Shaping a minibinder against a Yersinia lytic transglycosylase domain

The starting design was a 66-residue minibinder that rested its first and third helices against a lytic transglycosylase domain-containing protein from Yersinia. All structures and outcomes described here were computed, and none was measured by experiment.

Target sequence: MPEIILEAIIINESGGKPDARNINKNGSHDYGLMQINTINIDPLKSQGIIKNKQALMQPCTNIEAGAYLLSQKFKKHGYSWRAVGAYHSETAHYRDKYASKIMKIVNSGPDFAQRNASLLRSTPTY

Starting binder sequence: MTPAGFSALYSRFVAEVQRRGRLTPEAERRFRRLQREFRRMPARDRRSVRIVLRYAERAVRAYRNA

Binder helix 1 lay across target P18, P59 and C60. Helix 3 set I51 and Y55 against a largely nonpolar patch formed by target L6, I10, I11 and I63, while its arginines paired with the acidic target residues E3, E7, E64 and D111. Below, residues belong to the binder unless marked as the target's. Each mutant was built on and compared with the reference, the best design up to that point.

1. R58M replaced a helix 3 arginine that formed salt bridges with target E7 and D111. The model expected binding to fall sharply. The methionine met target A113, the binder shifted, and R61 also lost its bridge to target D111. The positive charge had probably anchored this end of the helix.

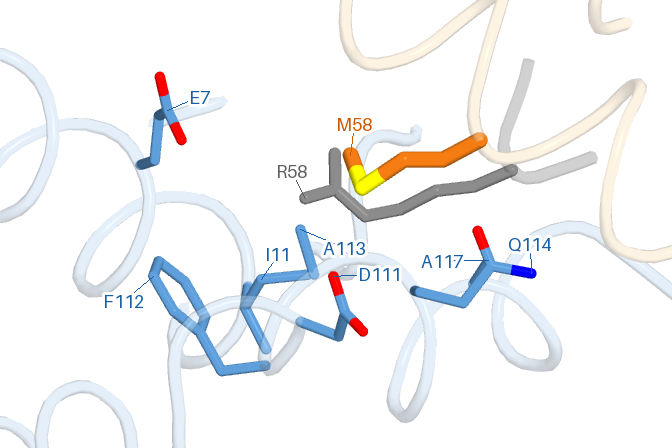
R58M is shown near target E7, D111 and A113, with the old side chain gray, the new one orange and target residues blue. Dashes in these pictures mark polar contacts in a single prediction; the discussion ignores those that don't recur across predictions.

2. F6D and I51V altered a phenylalanine that grazed target C60 and an isoleucine nestled among target E3, L6, E7 and I63. The mutant was predicted to bind far less readily and could not be placed reliably. Valine may have underfilled the site, or aspartate may have unsettled helix 1.

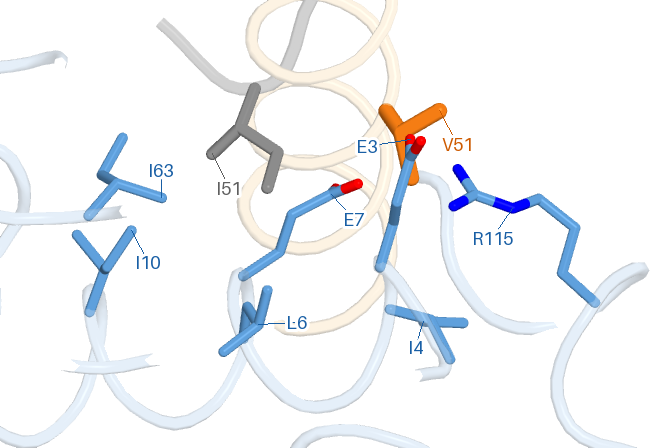
I51V is overlaid on the reference pose among target E3, L6, E7 and I63.

3. S7P and I51L changed that same isoleucine and a serine that touched target Q58 and P59 and hydrogen-bonded to the backbone of target C60. The computed effect on binding was a large reduction, with no dependable pose. Proline lacks a hydroxyl and disrupts helices, although leucine's different branching could also have contributed.

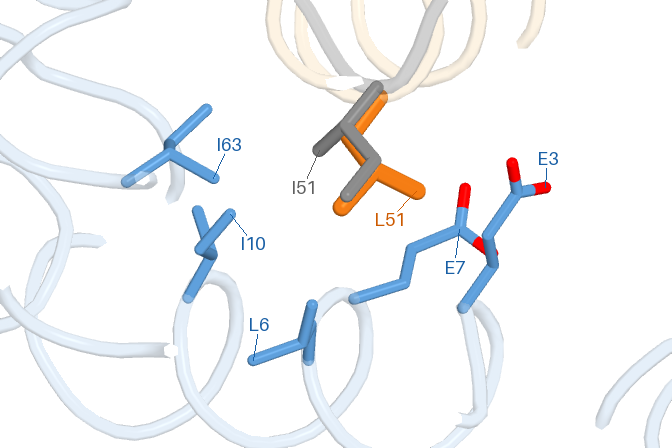
I51L is shown with target L6, E7 and I63.

4. S11F put an aromatic ring on helix 1 where serine had only brushed target P18 and P59. Binding was expected to drop steeply. No convincing arrangement emerged, which suggested that there was too little room beside those prolines for so large a group.

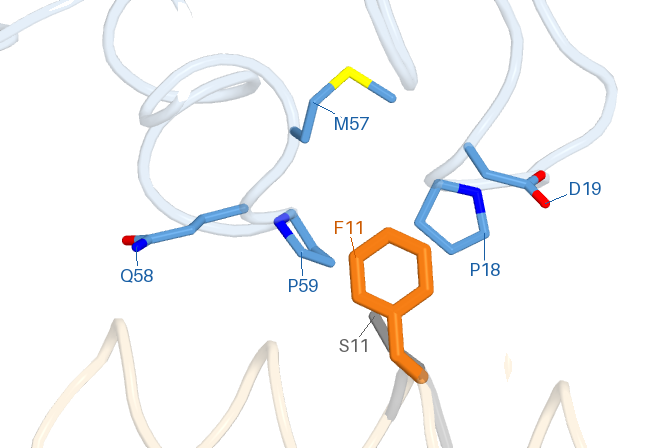
S11F is overlaid on the reference pose beside target P18 and P59.

5. Y55G and R58V removed the arginine bridging target E7 and D111, along with a tyrosine that lay against target E7, I10, I11 and G16 and hydrogen-bonded to the target backbone. The binder was predicted to engage much less readily, and its position became uncertain. Lost packing, lost charge and glycine's flexibility in a helix were all plausible causes.

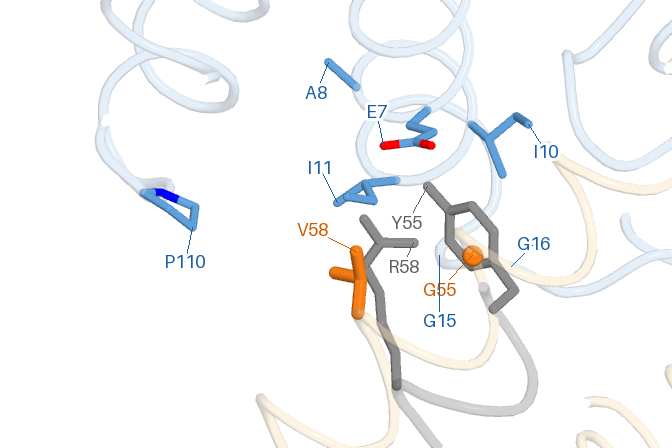
Y55G and R58V appear with target E7, I10, I11 and G16.

6. V14E introduced an acid where a helix 1 valine leaned on target P18. The modelled result was a reduction in binding. Glutamate reached target K17 and P18 but also sat near target D19, whose like charge probably repelled it.

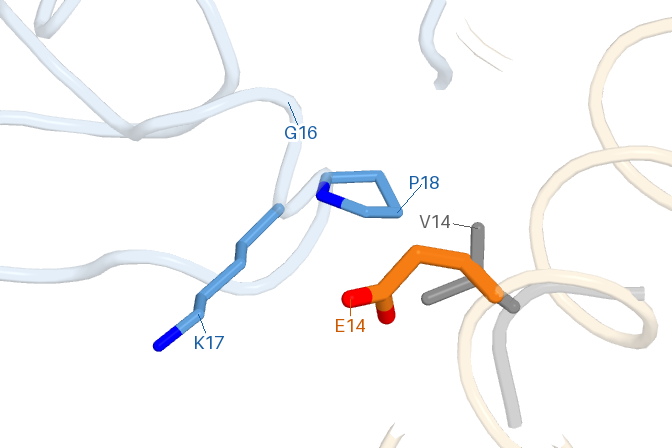
V14E is shown beside target K17 and P18.

7. V14M exchanged the same valine, against target P18, for a longer nonpolar residue. The model expected binding to rise, and this mutant became the reference. Methionine gained no new partner, so the contacts alone did not explain the gain; its flexible chain may have covered the proline ring better.

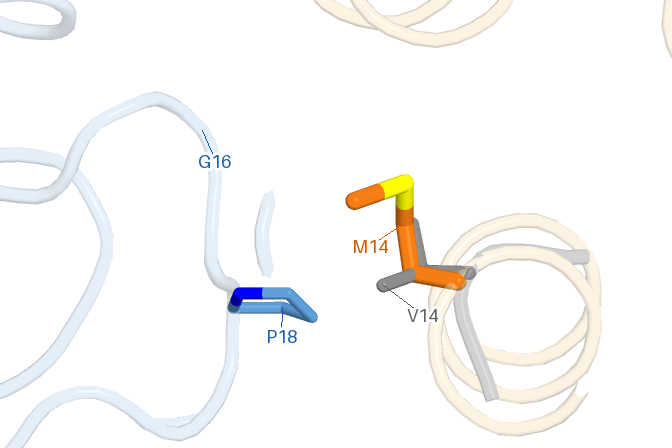
V14M is shown beside target G16 and P18.

8. R50T removed a helix 3 arginine paired with target E3. The mutant was predicted to bind less readily. Threonine hardly reached that glutamate, and R58 gave up its bridge to target E7 while gaining contact with target I11. Weaker charge pairing was the likely cost.

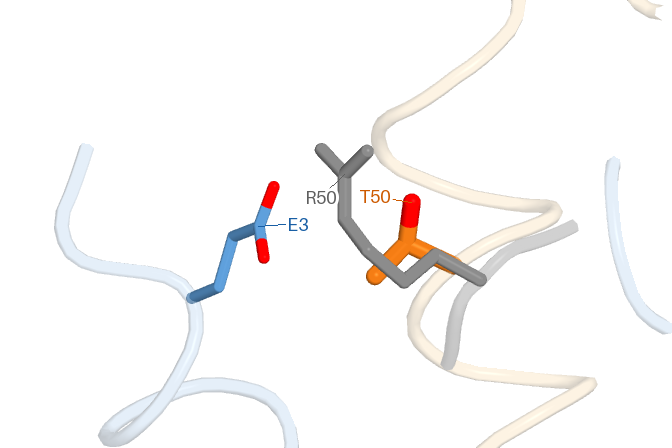
R50T is shown with target E3.

9. P3D and S48L changed two residues touching target C60; the serine also met target I63 and hydrogen-bonded to target E64. The predicted loss of binding was large. Aspartate still touched target C60, but leucine kept only its packing against target I63 and E64. The bridges from R47 to target E64 and from R54 to target E3 disappeared too. Either the missing hydroxyl or the added acid could have disturbed this polar network.

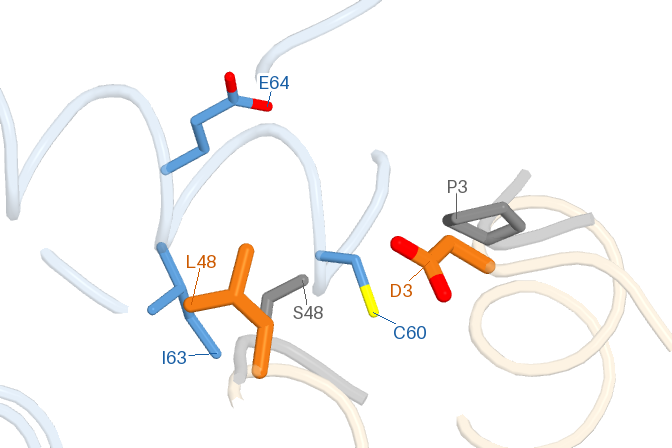
S48L and P3D appear with target C60, I63 and E64.

10. S7Y and R54H replaced the serine bonded to the backbone of target C60 and an arginine that bridged target E3 and E7, near target R115. The model expected binding to fall a long way and found no reliable placement. Tyrosine may have crowded a close approach, while the mostly neutral histidine would have paired poorly with acids.

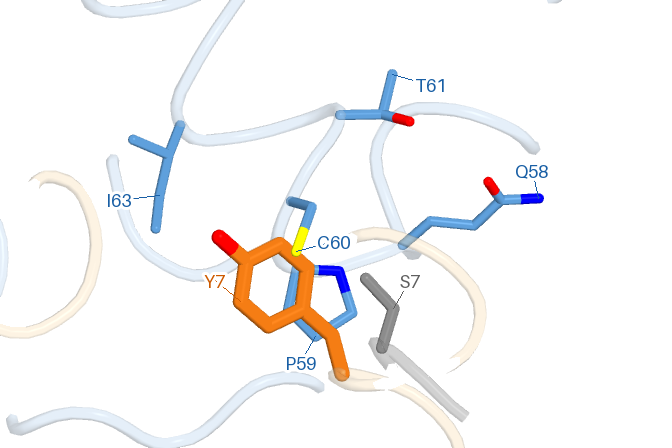
S7Y is overlaid on the reference pose near target Q58, P59 and C60.

11. Q18E and D45K changed a helix 1 glutamine touching target K17 and a loop aspartate with no lasting target contact. The binder was predicted to bind more readily, and both changes entered the reference. E18 stayed against target K17, though near the like charge of target D19, and K45 found no steady partner. Attraction to that lysine, or a more positive loop near an acidic surface, might have helped; neither was tested alone.

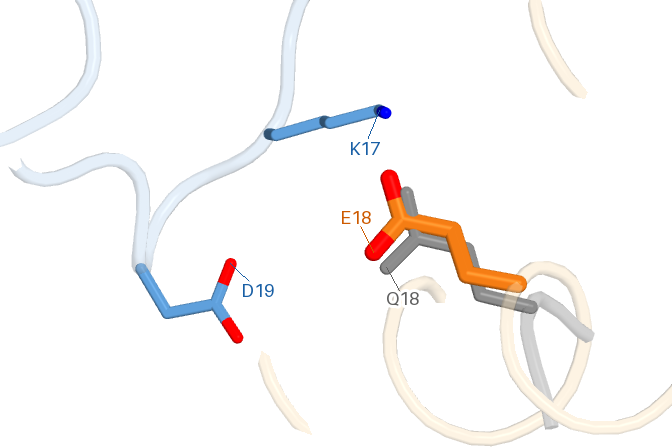
Q18E is shown with target K17 and D19.

12. S48R and Y55K placed positive charges where serine had bonded to target E64 and tyrosine had covered target I10 and I11. Against the reference, computed binding was greatly reduced, and no pose could be trusted. Arginine was perhaps too bulky for the serine's site, and lysine poorly suited to the nonpolar patch.

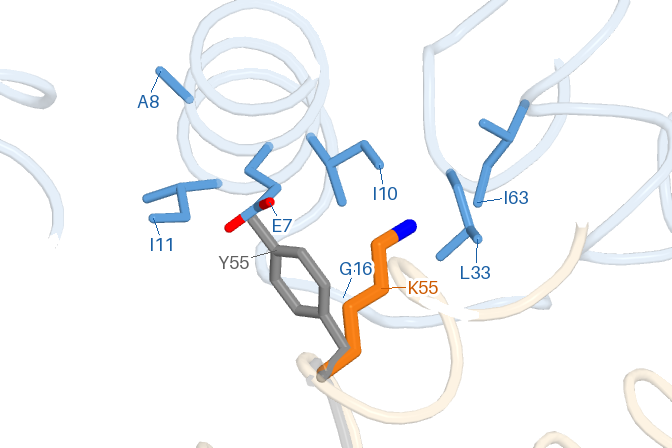
Y55K is overlaid on the reference pose near target E7, I10 and I11.

13. M14I and I51L reshaped the residue on target P18 and the one among target E3, L6, E7 and I63. Binding was expected to fall sharply. I14 only skimmed target G16 and P18, and L51 no longer reached target E3. Both remained nonpolar, so shape apparently mattered at one or both sites.

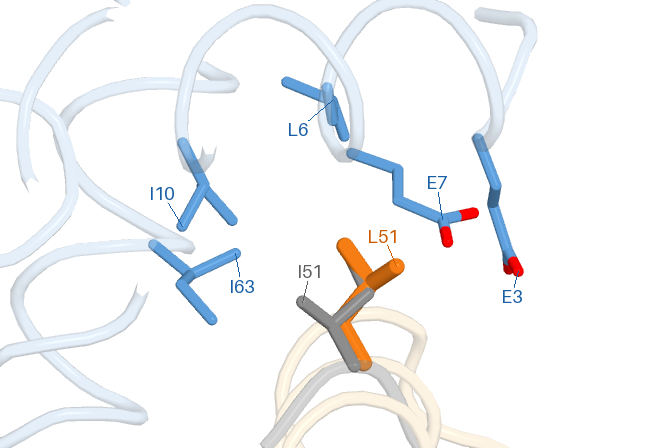
I51L is shown among target E3, L6, E7 and I63.

14. A15R and Y55M changed a helix 1 alanine without a regular target partner and the tyrosine hydrogen-bonded to the backbone of target E7 and I11. The mutant was predicted to bind more readily and became the reference. R15 formed a salt bridge with target D19, and E18 no longer sat close to that acid. M55 lost the hydrogen bonds but stayed against target E7, I10 and I11, while S11 settled onto target P18 and R58 onto target I11. The new bridge plausibly helped while methionine preserved enough packing, but their contributions were not separated.

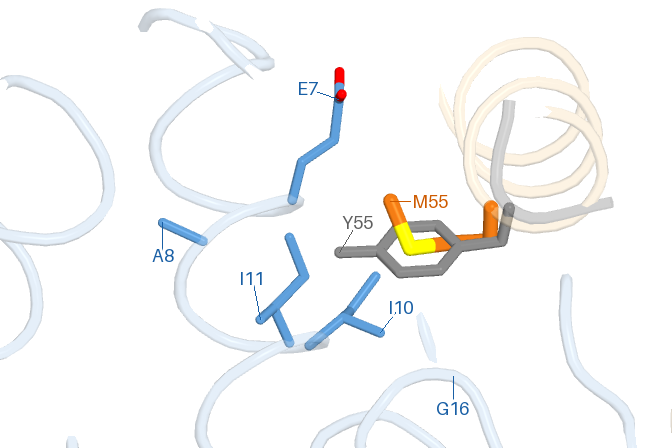
Y55M is shown with target E7, I10 and I11.

15. R50L and R54Q removed the arginine paired with target E3 and another that, in this reference, lay against target E7 and R115. The modelled effect was a severe reduction in binding, without a credible pose. Helix 3 had probably lost too much positive charge opposite the target's glutamates.

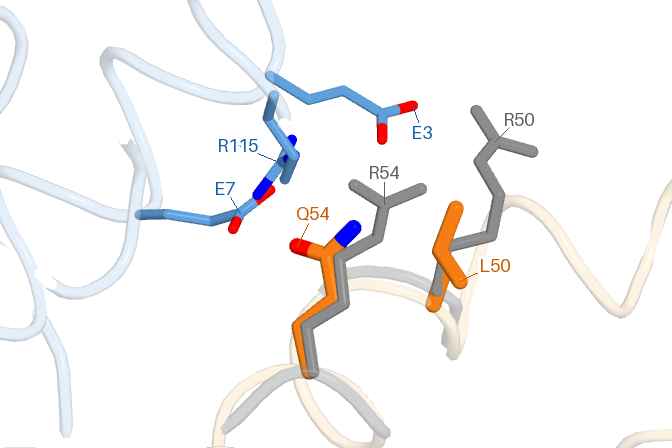
R54Q and R50L are overlaid on the reference pose near target E3, E7 and R115.

16. R54F changed only the arginine beside target E7 and R115. The model expected binding to hold roughly level, and the reference was kept. Phenylalanine contacted target E7 and F112. Aromatic packing and relief from repulsion by target R115 may have offset the lost charge.

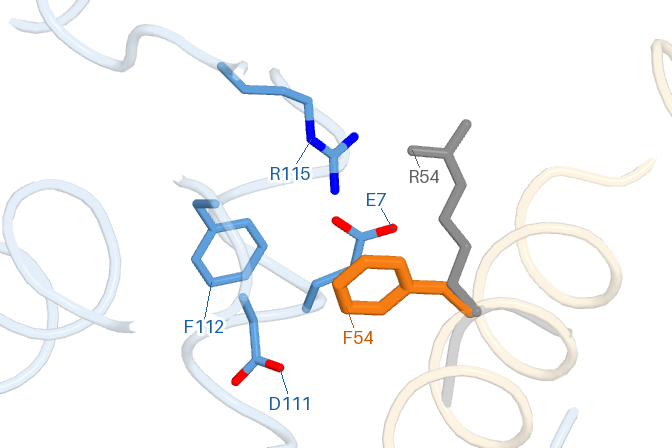
R54F is shown with target E7, F112 and R115.

17. A4V enlarged a helix 1 alanine that scarcely reached target Q58. The mutant was predicted to bind about as before and was not carried forward. Valine made fuller contact with that glutamine, but R58 and R61 lost their bridges to target D111, possibly cancelling any gain.

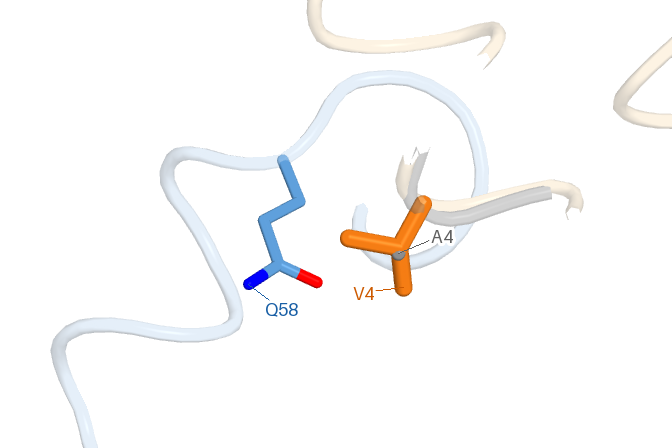
A4V is shown beside target Q58.

18. S7E and E18Y replaced the serine at target P59 and C60 and the glutamate against target K17. The computed effect on binding was a large reduction. Binder E7 retained the hydrogen bond to target C60, and Y18 added one to the backbone of target G15. However, P3, S11 and V52 lost their contacts with target C60, P18 and P59, respectively. One or both larger side chains may have propped the surfaces apart.

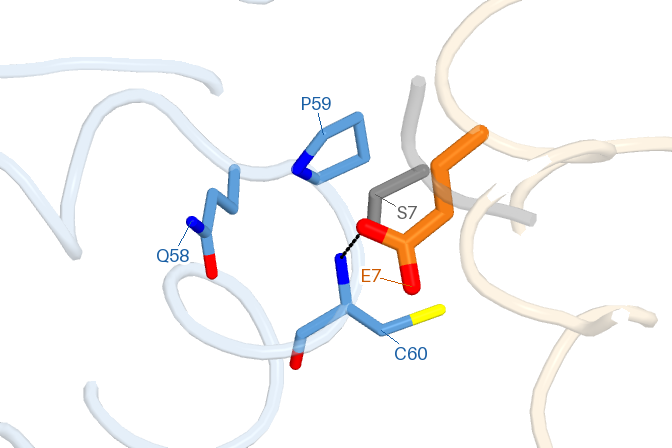
S7E is shown with target Q58, P59 and C60.

19. E18L and R47Q changed the glutamate on target K17 and an arginine that touched target E3 and bridged target E64. Binding was expected to stay about the same, and the reference stood. Leucine still met target K17, glutamine reached target M1, E3 and L6, and R46 took over the bridge to target E64. These contacts may have compensated as M55 left target I11 and R58 lost its bridge to target D111.

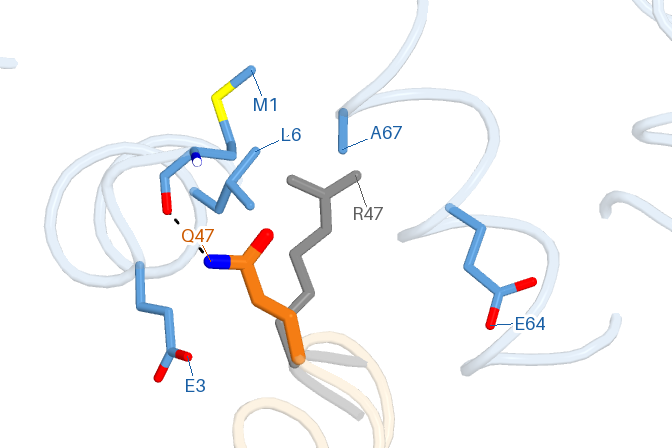
R47Q is shown with target M1, E3, L6 and E64.

The best design was mutant 14, which carried V14M, A15R, Q18E, D45K and Y55M. It was predicted to bind far better than the starting design, with a confidently modelled interface.

Final binder sequence: MTPAGFSALYSRFMREVERRGRLTPEAERRFRRLQREFRRMPARKRRSVRIVLRMAERAVRAYRNA

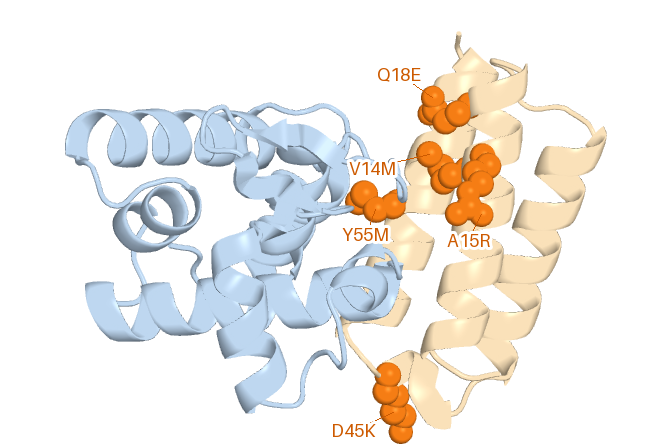
The final complex is shown with the target pale blue, the binder pale orange and side chains that differ from the start as orange spheres.

On helix 1, the predictions favored small residues where the binder approached target P18, P59 and C60: S7 with its hydrogen bond to the target backbone, and S11 nearby. Y10 also contacted this region but was never varied. Position 14 did best with methionine against target P18, and R15 supplied a partner for target D19, although it arrived with another change.

On helix 3, they favored a closely fitted nonpolar center, I51 with methionine or tyrosine at 55, and a small hydrogen-bonding S48 beside target E64. Around it they favored positive charges, especially R50 facing target E3 and R58 facing target D111, which R61 also bridged. Positions 47 and 54 accepted some uncharged replacements. The predictions argued against bulk at 11, an acid at 14 and loss of the arginines at 50 or 58. Every mutant that altered S7, S48 or I51 also fared far worse in the model, though each carried a second change that could have shared the blame.